# Shaping a minibinder against a YdhG-like protein

The target was a YdhG-like domain-containing protein from Bacteroidota.

Target sequence: MEIKLAISNYINNLPEPKKTEITRIHQAIIETIPTAQLWFLEGTNASGKVVTNPNIGYGNCTLQLAGGKTRAFYKIGLSANSTGISVYIMGIKDKNYLNNTYGNIIGKAKITGYCIKFNKLEAIDLNELIEAIKIEFYKKELNS

Starting binder: DDWNEILDALFANKPDLAKKIFERLIAKMRKAGASEQEILEARELYSGMAGLVEEIYEAEENQ

Modelled complex:
Amino acid sequence: MEIKLAISNYINNLPEPKKTEITRIHQAIIETIPTAQLWFLEGTNASGKVVTNPNIGYGNCTLQLAGGKTRAFYKIGLSANSTGISVYIMGIKDKNYLNNTYGNIIGKAKITGYCIKFNKLEAIDLNELIEAIKIEFYKKELNS
Amino acid sequence: DDWNEILDALFANKPDLAKKIFERLIAKMRKAGASEQEILEARELYSGMAGLVEEIYEAEENQ
Repeated sequence: MEIKLAISNYINNLPEPKKTEITRIHQAIIETIPTAQLWFLEGTNASGKVVTNPNIGYGNCTLQLAGGKTRAFYKIGLSANSTGISVYIMGIKDKNYLNNTYGNIIGKAKITGYCIKFNKLEAIDLNELIEAIKIEFYKKELNS
Repeated sequence: DDWNEILDALFANKPDLAKKIFERLIAKMRKAGASEQEILEARELYSGMAGLVEEIYEAEENQ
């Protein structure tokens, strides 16, 4: 399916203020990392059951999984939920890195492992969030 | 920290263990006086991460 159409449909069906907030973040991301591959994850498992909210994905990384497995996946994720917005920065091994690096500058957000979650866009510094995304997207991953 | 343990369990493909740890976290939050809004936020954080890891284990590697 056309990924850009899927993203547009997802955003257009979001209730306000999420629609406006996600639109602003999405636009800022594509302006900041314009070469990033786009993804759209529906959030359903193989049986068709909804297991998570849809995610807009940006870029690529290789995830290290249990049993020595690896998976190609998006580097940056963006998703709305009922209490706010989640931004995912994947492929980071140190679960404390994002909070230690960005936790004092992004604003009112909870940073847990690879997830930056905030209730309202107005409560965070969007410029700092976008800068963090830019830094982590262009950062060459160094495995321990 | 409980979130680090939850994430370890999820990425080890042990979702039942992750859920058990998450429920302990919720119990600790309630005992500490967390509001229902704070509990809902934690629940959404957990379900988002748990669901995403499920999709990651089912994601296509190539093609």

The structures here were computed rather than measured, so every effect on binding is a prediction too.

## The first helix and target Lys95

Round 1 made two changes in the binder's first helix, N4E+L7F. Asn4 had rested against target Lys95 and hydrogen-bonded to Asn96, while Leu7 lay against target Lys95 and Tyr114. The pair was predicted to bind worse than the starting design, which remained the baseline. Glu4 lost the hydrogen bond, and Phe7 traded the leucine's partners for target Thr112. Either loss could have been responsible.

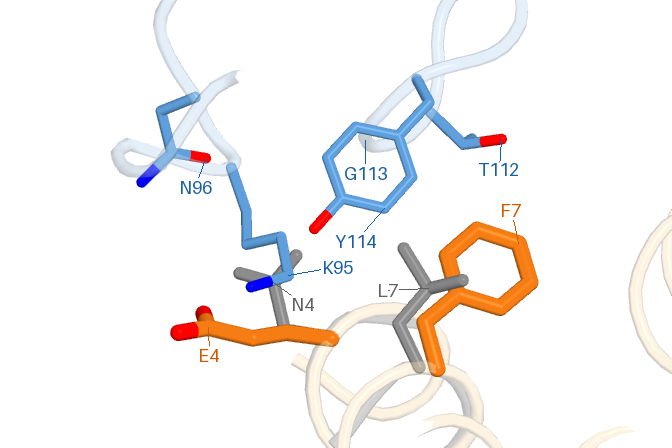
N4E+L7F beside target Lys95, Asn96, Thr112 and Tyr114, with old side chains in gray, new ones in orange and target residues in blue. These views use one predicted model apiece and draw its polar contacts as dashes; a bond that most other predictions lack is treated as absent in the text.

## Along the third helix

Round 2 tried E41L+I56Y in the binder's third helix. Glu41 had touched target Thr83 and hydrogen-bonded to Asn119, and Ile56 had nestled among target Leu63, Leu65 and Phe73. Predicted binding was greatly reduced. The variant could not be placed reliably on the target, leaving no contacts to show which change did the harm.

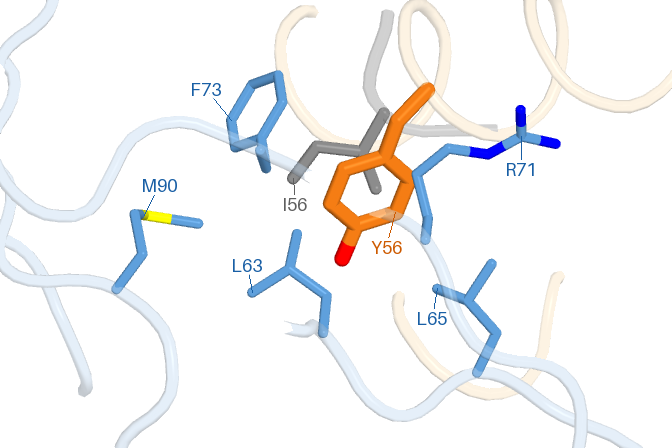
I56Y with target Leu63, Leu65, Arg71, Phe73 and Met90.

In round 3, E54W replaced a binder glutamate that leaned on target Val51. The change was predicted to be tolerated, with no clear gain, and was not kept. Trp54 reached target Asn45 as well as Val51, but binder Glu58 and Glu55 lost touch with those same residues. The ring may simply have taken over its neighbors' work.

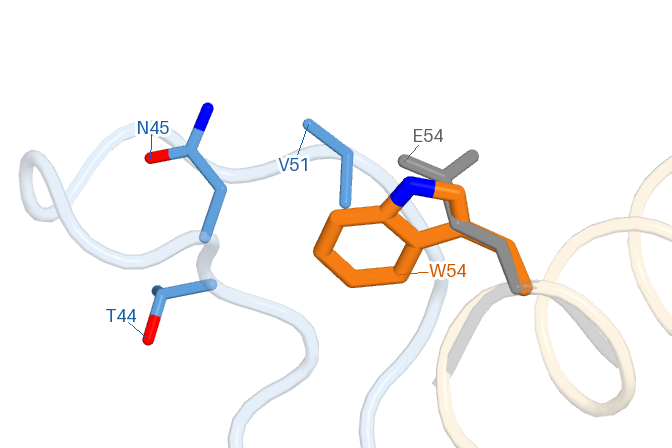
E54W near target Thr44, Asn45 and Val51.

Next door, binder Glu55 touched target Leu41, Gly43 and Val51 and hydrogen-bonded to the backbone of Thr44. Changing it in round 4, E55Y, left predicted binding essentially unchanged, and the baseline stood. Tyr55 lay against target Leu41, Thr44, Val51 and Phe73 without the hydrogen bond, so aromatic packing perhaps made up for the missing polar interaction.

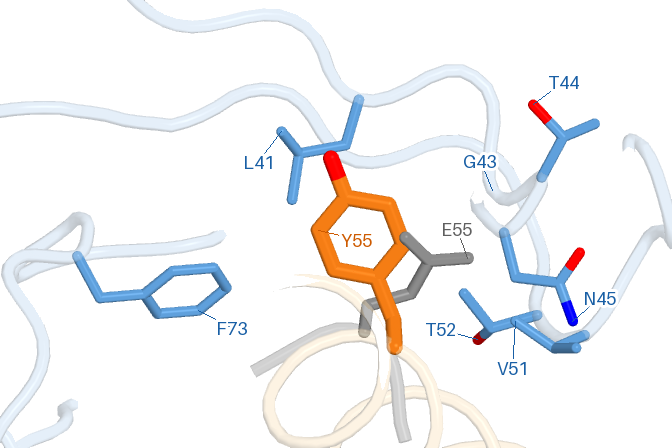
E55Y among target Leu41, Gly43, Thr44, Val51 and Phe73.

Round 5 combined L45Y+I56W. Binder Leu45 had sat against target Lys110, Thr112, Cys115 and Lys117, and Ile56 against the target's Leu63, Leu65 and Phe73 patch. This variant came out behind in the prediction. Tyr45 gained a hydrogen bond to the backbone of target Thr112 but left both lysines. Trp56 extended to target Arg71 and Met90, while binder Leu52 slipped off Phe73. The larger rings may have disturbed the packing around them.

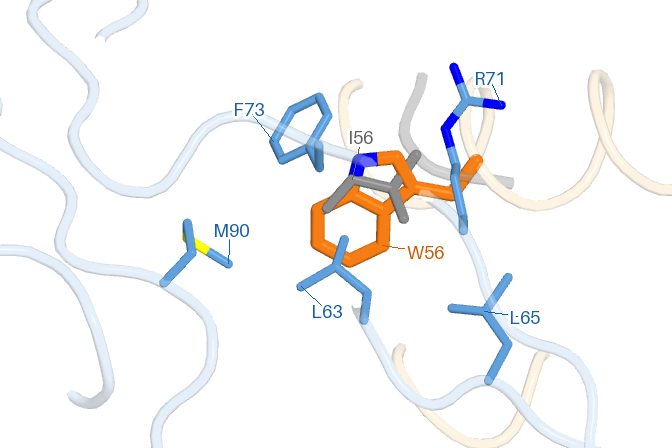
I56W against target Leu63, Leu65, Arg71, Phe73 and Met90.

## The target's Ser82 loop and hydrophobic patch

Round 6 introduced E44R+E61A. Binder Glu44 had tucked against the target's Asn81 to Thr83 loop, hydrogen-bonding to the backbones and side chains of Ser82 and Thr83. Binder Glu61 had no consistent partner. Together the changes were expected to hurt. Arg44 still bonded to Ser82 and touched Thr83, but the backbone bonds were gone, and Ala61 found no lasting contact. A likely reason is that backbone NH groups need an acceptor, which an arginine side chain cannot supply.

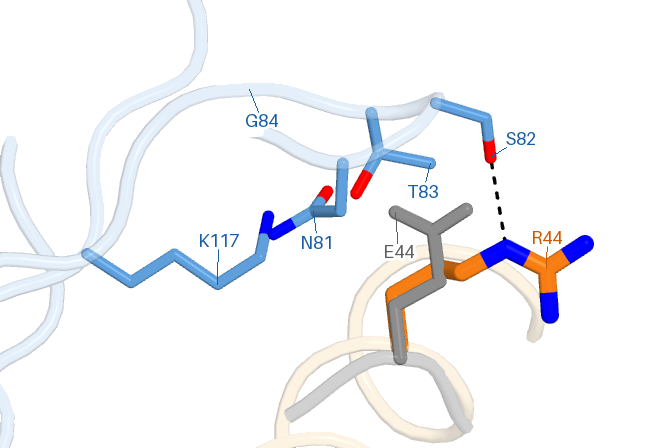
E44R at target Asn81, Ser82 and Thr83, with Lys117 nearby.

Round 7 tested I56T alone, at the isoleucine that met target Leu63, Leu65 and Phe73. Predicted binding was reduced. Thr56 kept Leu65 and picked up target Arg71, including a hydrogen bond from its own backbone, but lost Leu63 and Phe73. A smaller, more polar side chain probably covered this oily surface less well.

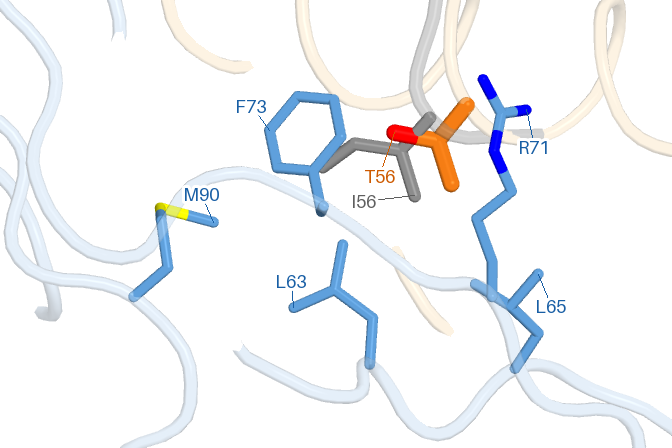
I56T facing target Leu63, Leu65, Arg71 and Phe73.

With E44D, round 8 shortened the binder glutamate that bonded to target Ser82 and Thr83. The variant came out ahead in the prediction and became the baseline. Asp44 preserved the backbone and side-chain hydrogen bonds to both residues. No new contact explained the gain, though aspartate has one fewer rotatable bond and may give up less freedom when its carboxylate settles into the loop.

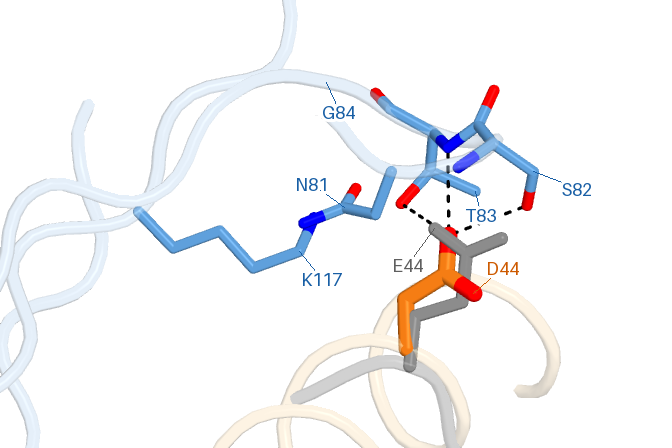
E44D alongside target Asn81, Ser82, Thr83 and Lys117.

## Around target Tyr88 and Thr52

Round 9 applied S47A+L52A. Binder Ser47 had only grazed target Val51 and Thr52, whereas binder Leu52 pressed into target Phe73, Tyr88 and Met90. The pair was predicted to be severely damaging. Each alanine merely brushed target Thr52. Since the serine had offered so little contact, removing leucine from that hydrophobic cluster was the likelier cause, although this round did not separate the two.

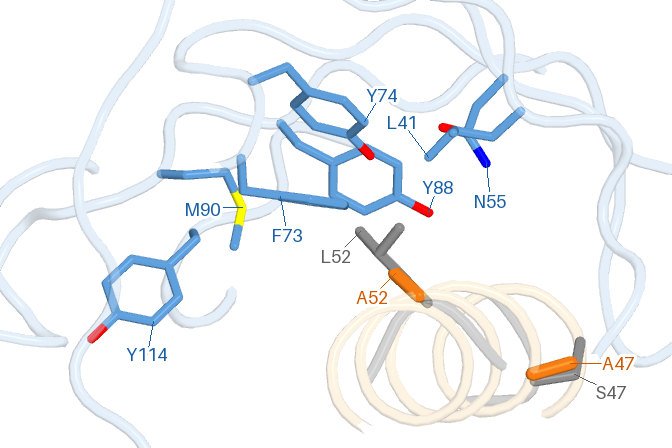
S47A+L52A with target Phe73, Tyr74, Tyr88 and Met90.

G51Q, in round 10, added a side chain where binder Gly51 had skimmed target Val51 and Thr52. It was predicted to bind worse and was dropped. Gln51 settled against Thr52, but binder Glu54 lost target Val51, and binder Glu55 lost target Gly43 and its bond to the Thr44 backbone. The added bulk may have nudged this stretch of helix away.

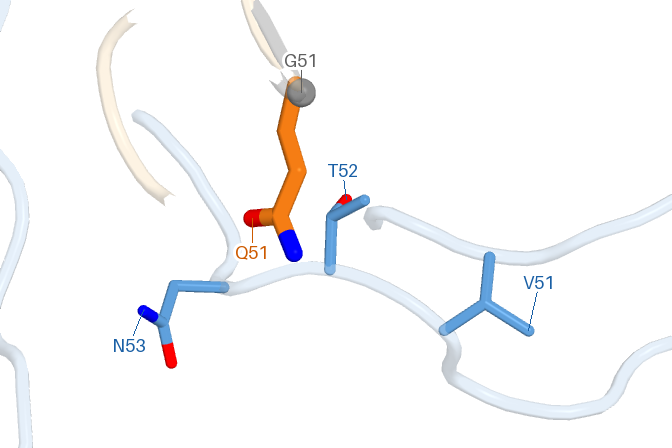
G51Q next to target Val51, Thr52 and Asn53.

## Target Thr112 and Lys69

Round 11 paired L7W+E60A. In the baseline, binder Leu7 touched target Lys95, Thr112 and Tyr114, and binder Glu60 formed a salt bridge with target Lys69. Predicted binding improved, and both changes were carried forward.

Trp7 kept the leucine's partners, added target Gly113 and hydrogen-bonded to the backbone and side chain of Thr112. Ala60 gave up the salt bridge and had only glancing contact with target Leu65 and Arg71. Tryptophan offers a broad ring plus an NH donor that the phenylalanine of round 1 lacked, making it a plausible source of the gain, but it was never tested alone.

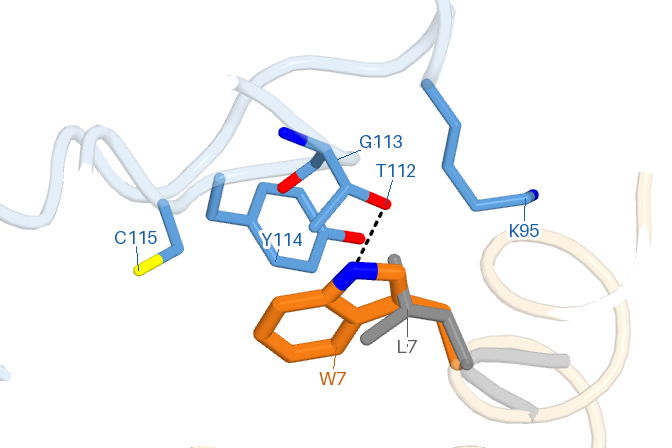
L7W beside target Lys95, Thr112, Gly113 and Tyr114.

## From target Thr83 to Arg71

Round 12 brought D44L+I56T, altering both the aspartate bonded to target Ser82 and Thr83 and the isoleucine on the target's hydrophobic patch. The design fell far behind in the prediction. Leu44 still touched target Asn81 and Thr83, but its side chain could not hydrogen-bond. Thr56 met target Leu63, Phe73 and Arg71 but missed Leu65. I56T alone had cost less on an earlier baseline, suggesting that losing the loop bonds added to the damage.

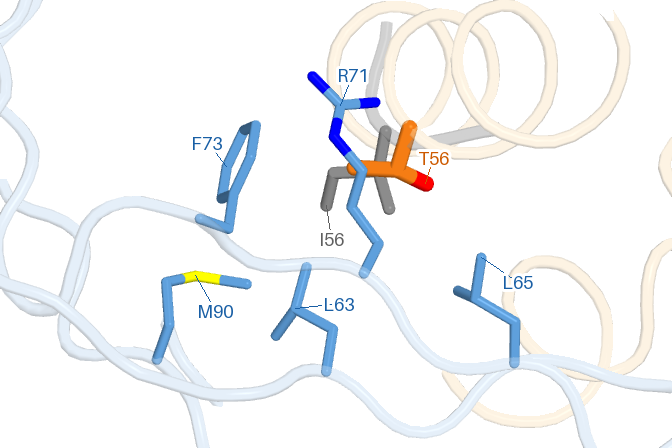
I56T amid target Leu63, Leu65, Arg71 and Phe73.

In round 13 the changes were L40S+S47L. Binder Leu40 had rested on target Thr83, and binder Ser47 lay at the fringe of target Val51 and Thr52. The prediction put the variant about level with the baseline, which was retained. Ser40 made only faint contact with Thr83, and Leu47 engaged no more than the serine had. Neither position appeared to carry much of the interface.

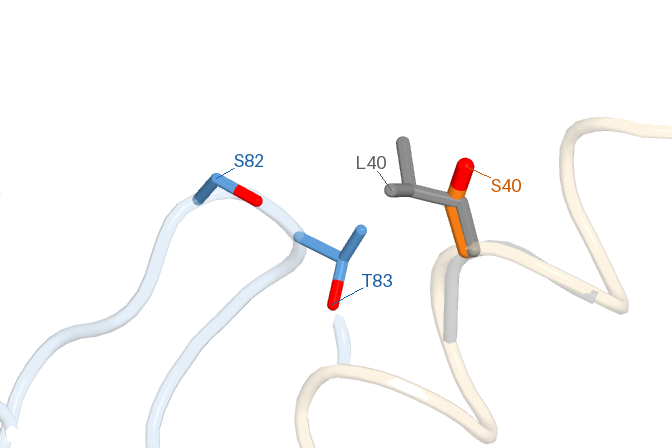
L40S near target Ser82 and Thr83.

Round 14 made L40K+A59G. Binder Leu40 again started on target Thr83, while binder Ala59 touched target Arg71 and bonded to it through its own backbone. The combination was predicted to be advantageous and became the baseline. Lys40 stayed on Thr83. Gly59 largely let go of Arg71, but binder Glu55 now bonded to that arginine through its backbone and reached target Phe73. Glycine may have let the end of the helix resettle, though the lysine could also have contributed.

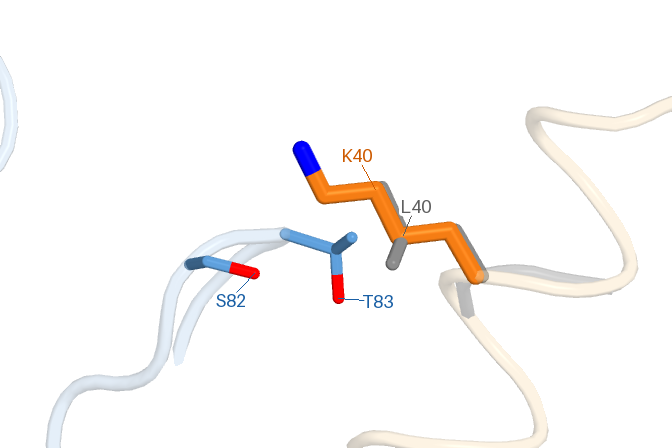
L40K beside target Ser82 and Thr83.

## The second helix, the center and the rim

Round 15 changed the binder's second helix with A27S, at an alanine that had no persistent contact with the target. It was expected neither to help nor to hurt, and was not adopted. Ser27 found no regular partner either, consistent with a position outside the interface.

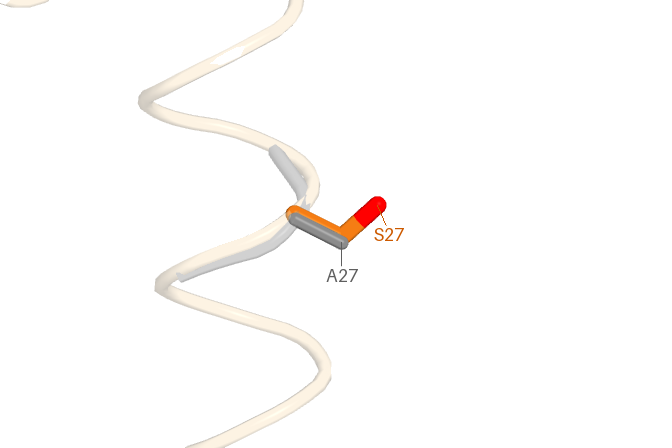
A27S, with no target residue close enough to be drawn.

L52Q, in round 16, replaced the binder leucine seated on target Phe73, Tyr88 and Met90. The variant was predicted to bind far worse. No dependable bound arrangement emerged, so its contacts could not be read. Glutamine is close to leucine in size but polar, and together with round 9 this suggested that the site needs both bulk and hydrophobicity.

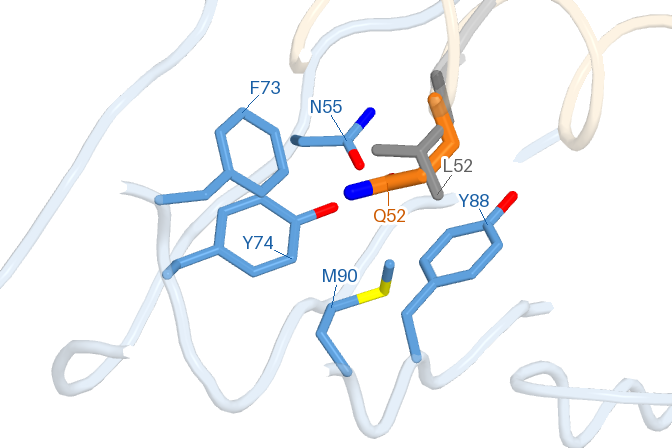
L52Q laid onto the earlier design's pose, with target Phe73, Tyr74, Tyr88 and Met90.

Round 17 tried A12E+K40Y. Binder Ala12 had just brushed target Ala66, and binder Lys40 lay on target Thr83. Predicted binding was about the same, so the baseline stayed. Glu12 and Tyr40 kept those same contacts. Nearby, binder Asp44 gained a salt bridge to target Lys117 but lost its bond to the Ser82 side chain, shifts that may have offset each other.

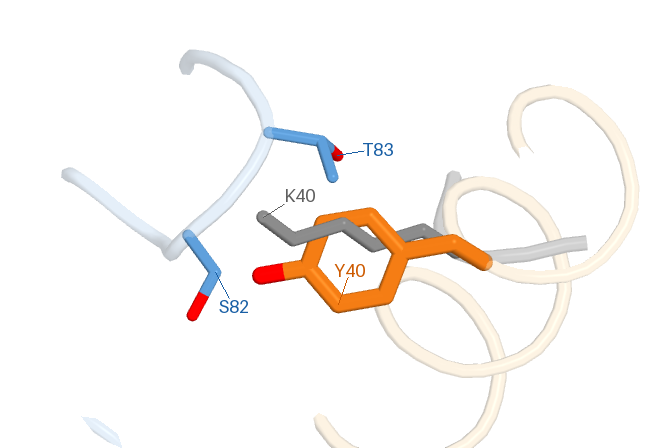
K40Y next to target Ser82 and Thr83.

## The whole interface

The best design was the baseline set in round 14. It carried L7W+L40K+E44D+A59G+E60A and was predicted to bind far better than the start, with a confidently modeled interface.

Final binder: DDWNEIWDALFANKPDLAKKIFERLIAKMRKAGASEQEIKEARDLYSGMAGLVEEIYEGAENQ

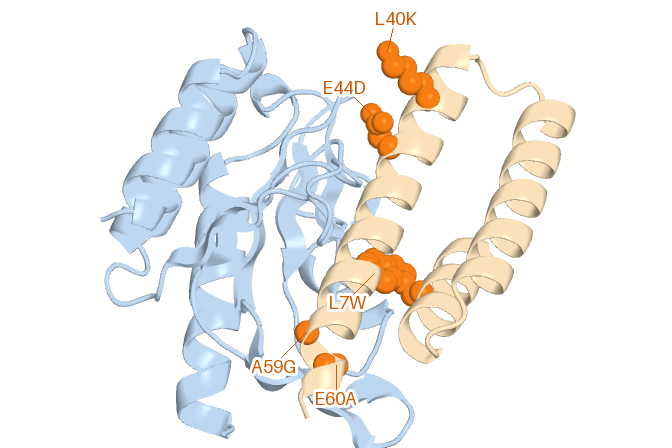
The final complex, with the target in pale blue, the binder in pale orange and side chains that differ from the start as orange spheres.

The predictions favored a center built from medium-sized aliphatic side chains: binder Leu52 on target Phe73, Tyr88 and Met90, and binder Ile56 on target Leu63, Leu65 and Phe73. Binder Leu45 extended that surface toward target Thr112 and Cys115. At the target's Ser82 and Thr83, they favored a short hydrogen-bond acceptor at binder position 44, where aspartate gave the only predicted gain traced to a single change.

On the first helix, the favored design laid Trp7 along target Thr112 to Tyr114, combining packing with hydrogen bonding. Binder Trp3 and Phe11 packed on either side, while binder Asn4 and Asp8 made polar links to target Asn96 and Lys95. Lys40, Gly59 and Ala60 entered the binder in paired changes, so their individual worth remained uncertain. Binder positions 12, 27, 40, 47, 54 and 55 each accepted a substitution with little predicted effect.

The predictions argued against polar replacements at binder positions 52 and 56, and against glutamine at 51. Less directly, paired changes warned against alanine at 52, large aromatics at 45 and 56, and losing the carboxylate at 44. In these models, the target preferred a binder that covered its hydrophobic patch without crowding it and offered hydrogen-bond partners to its exposed backbone.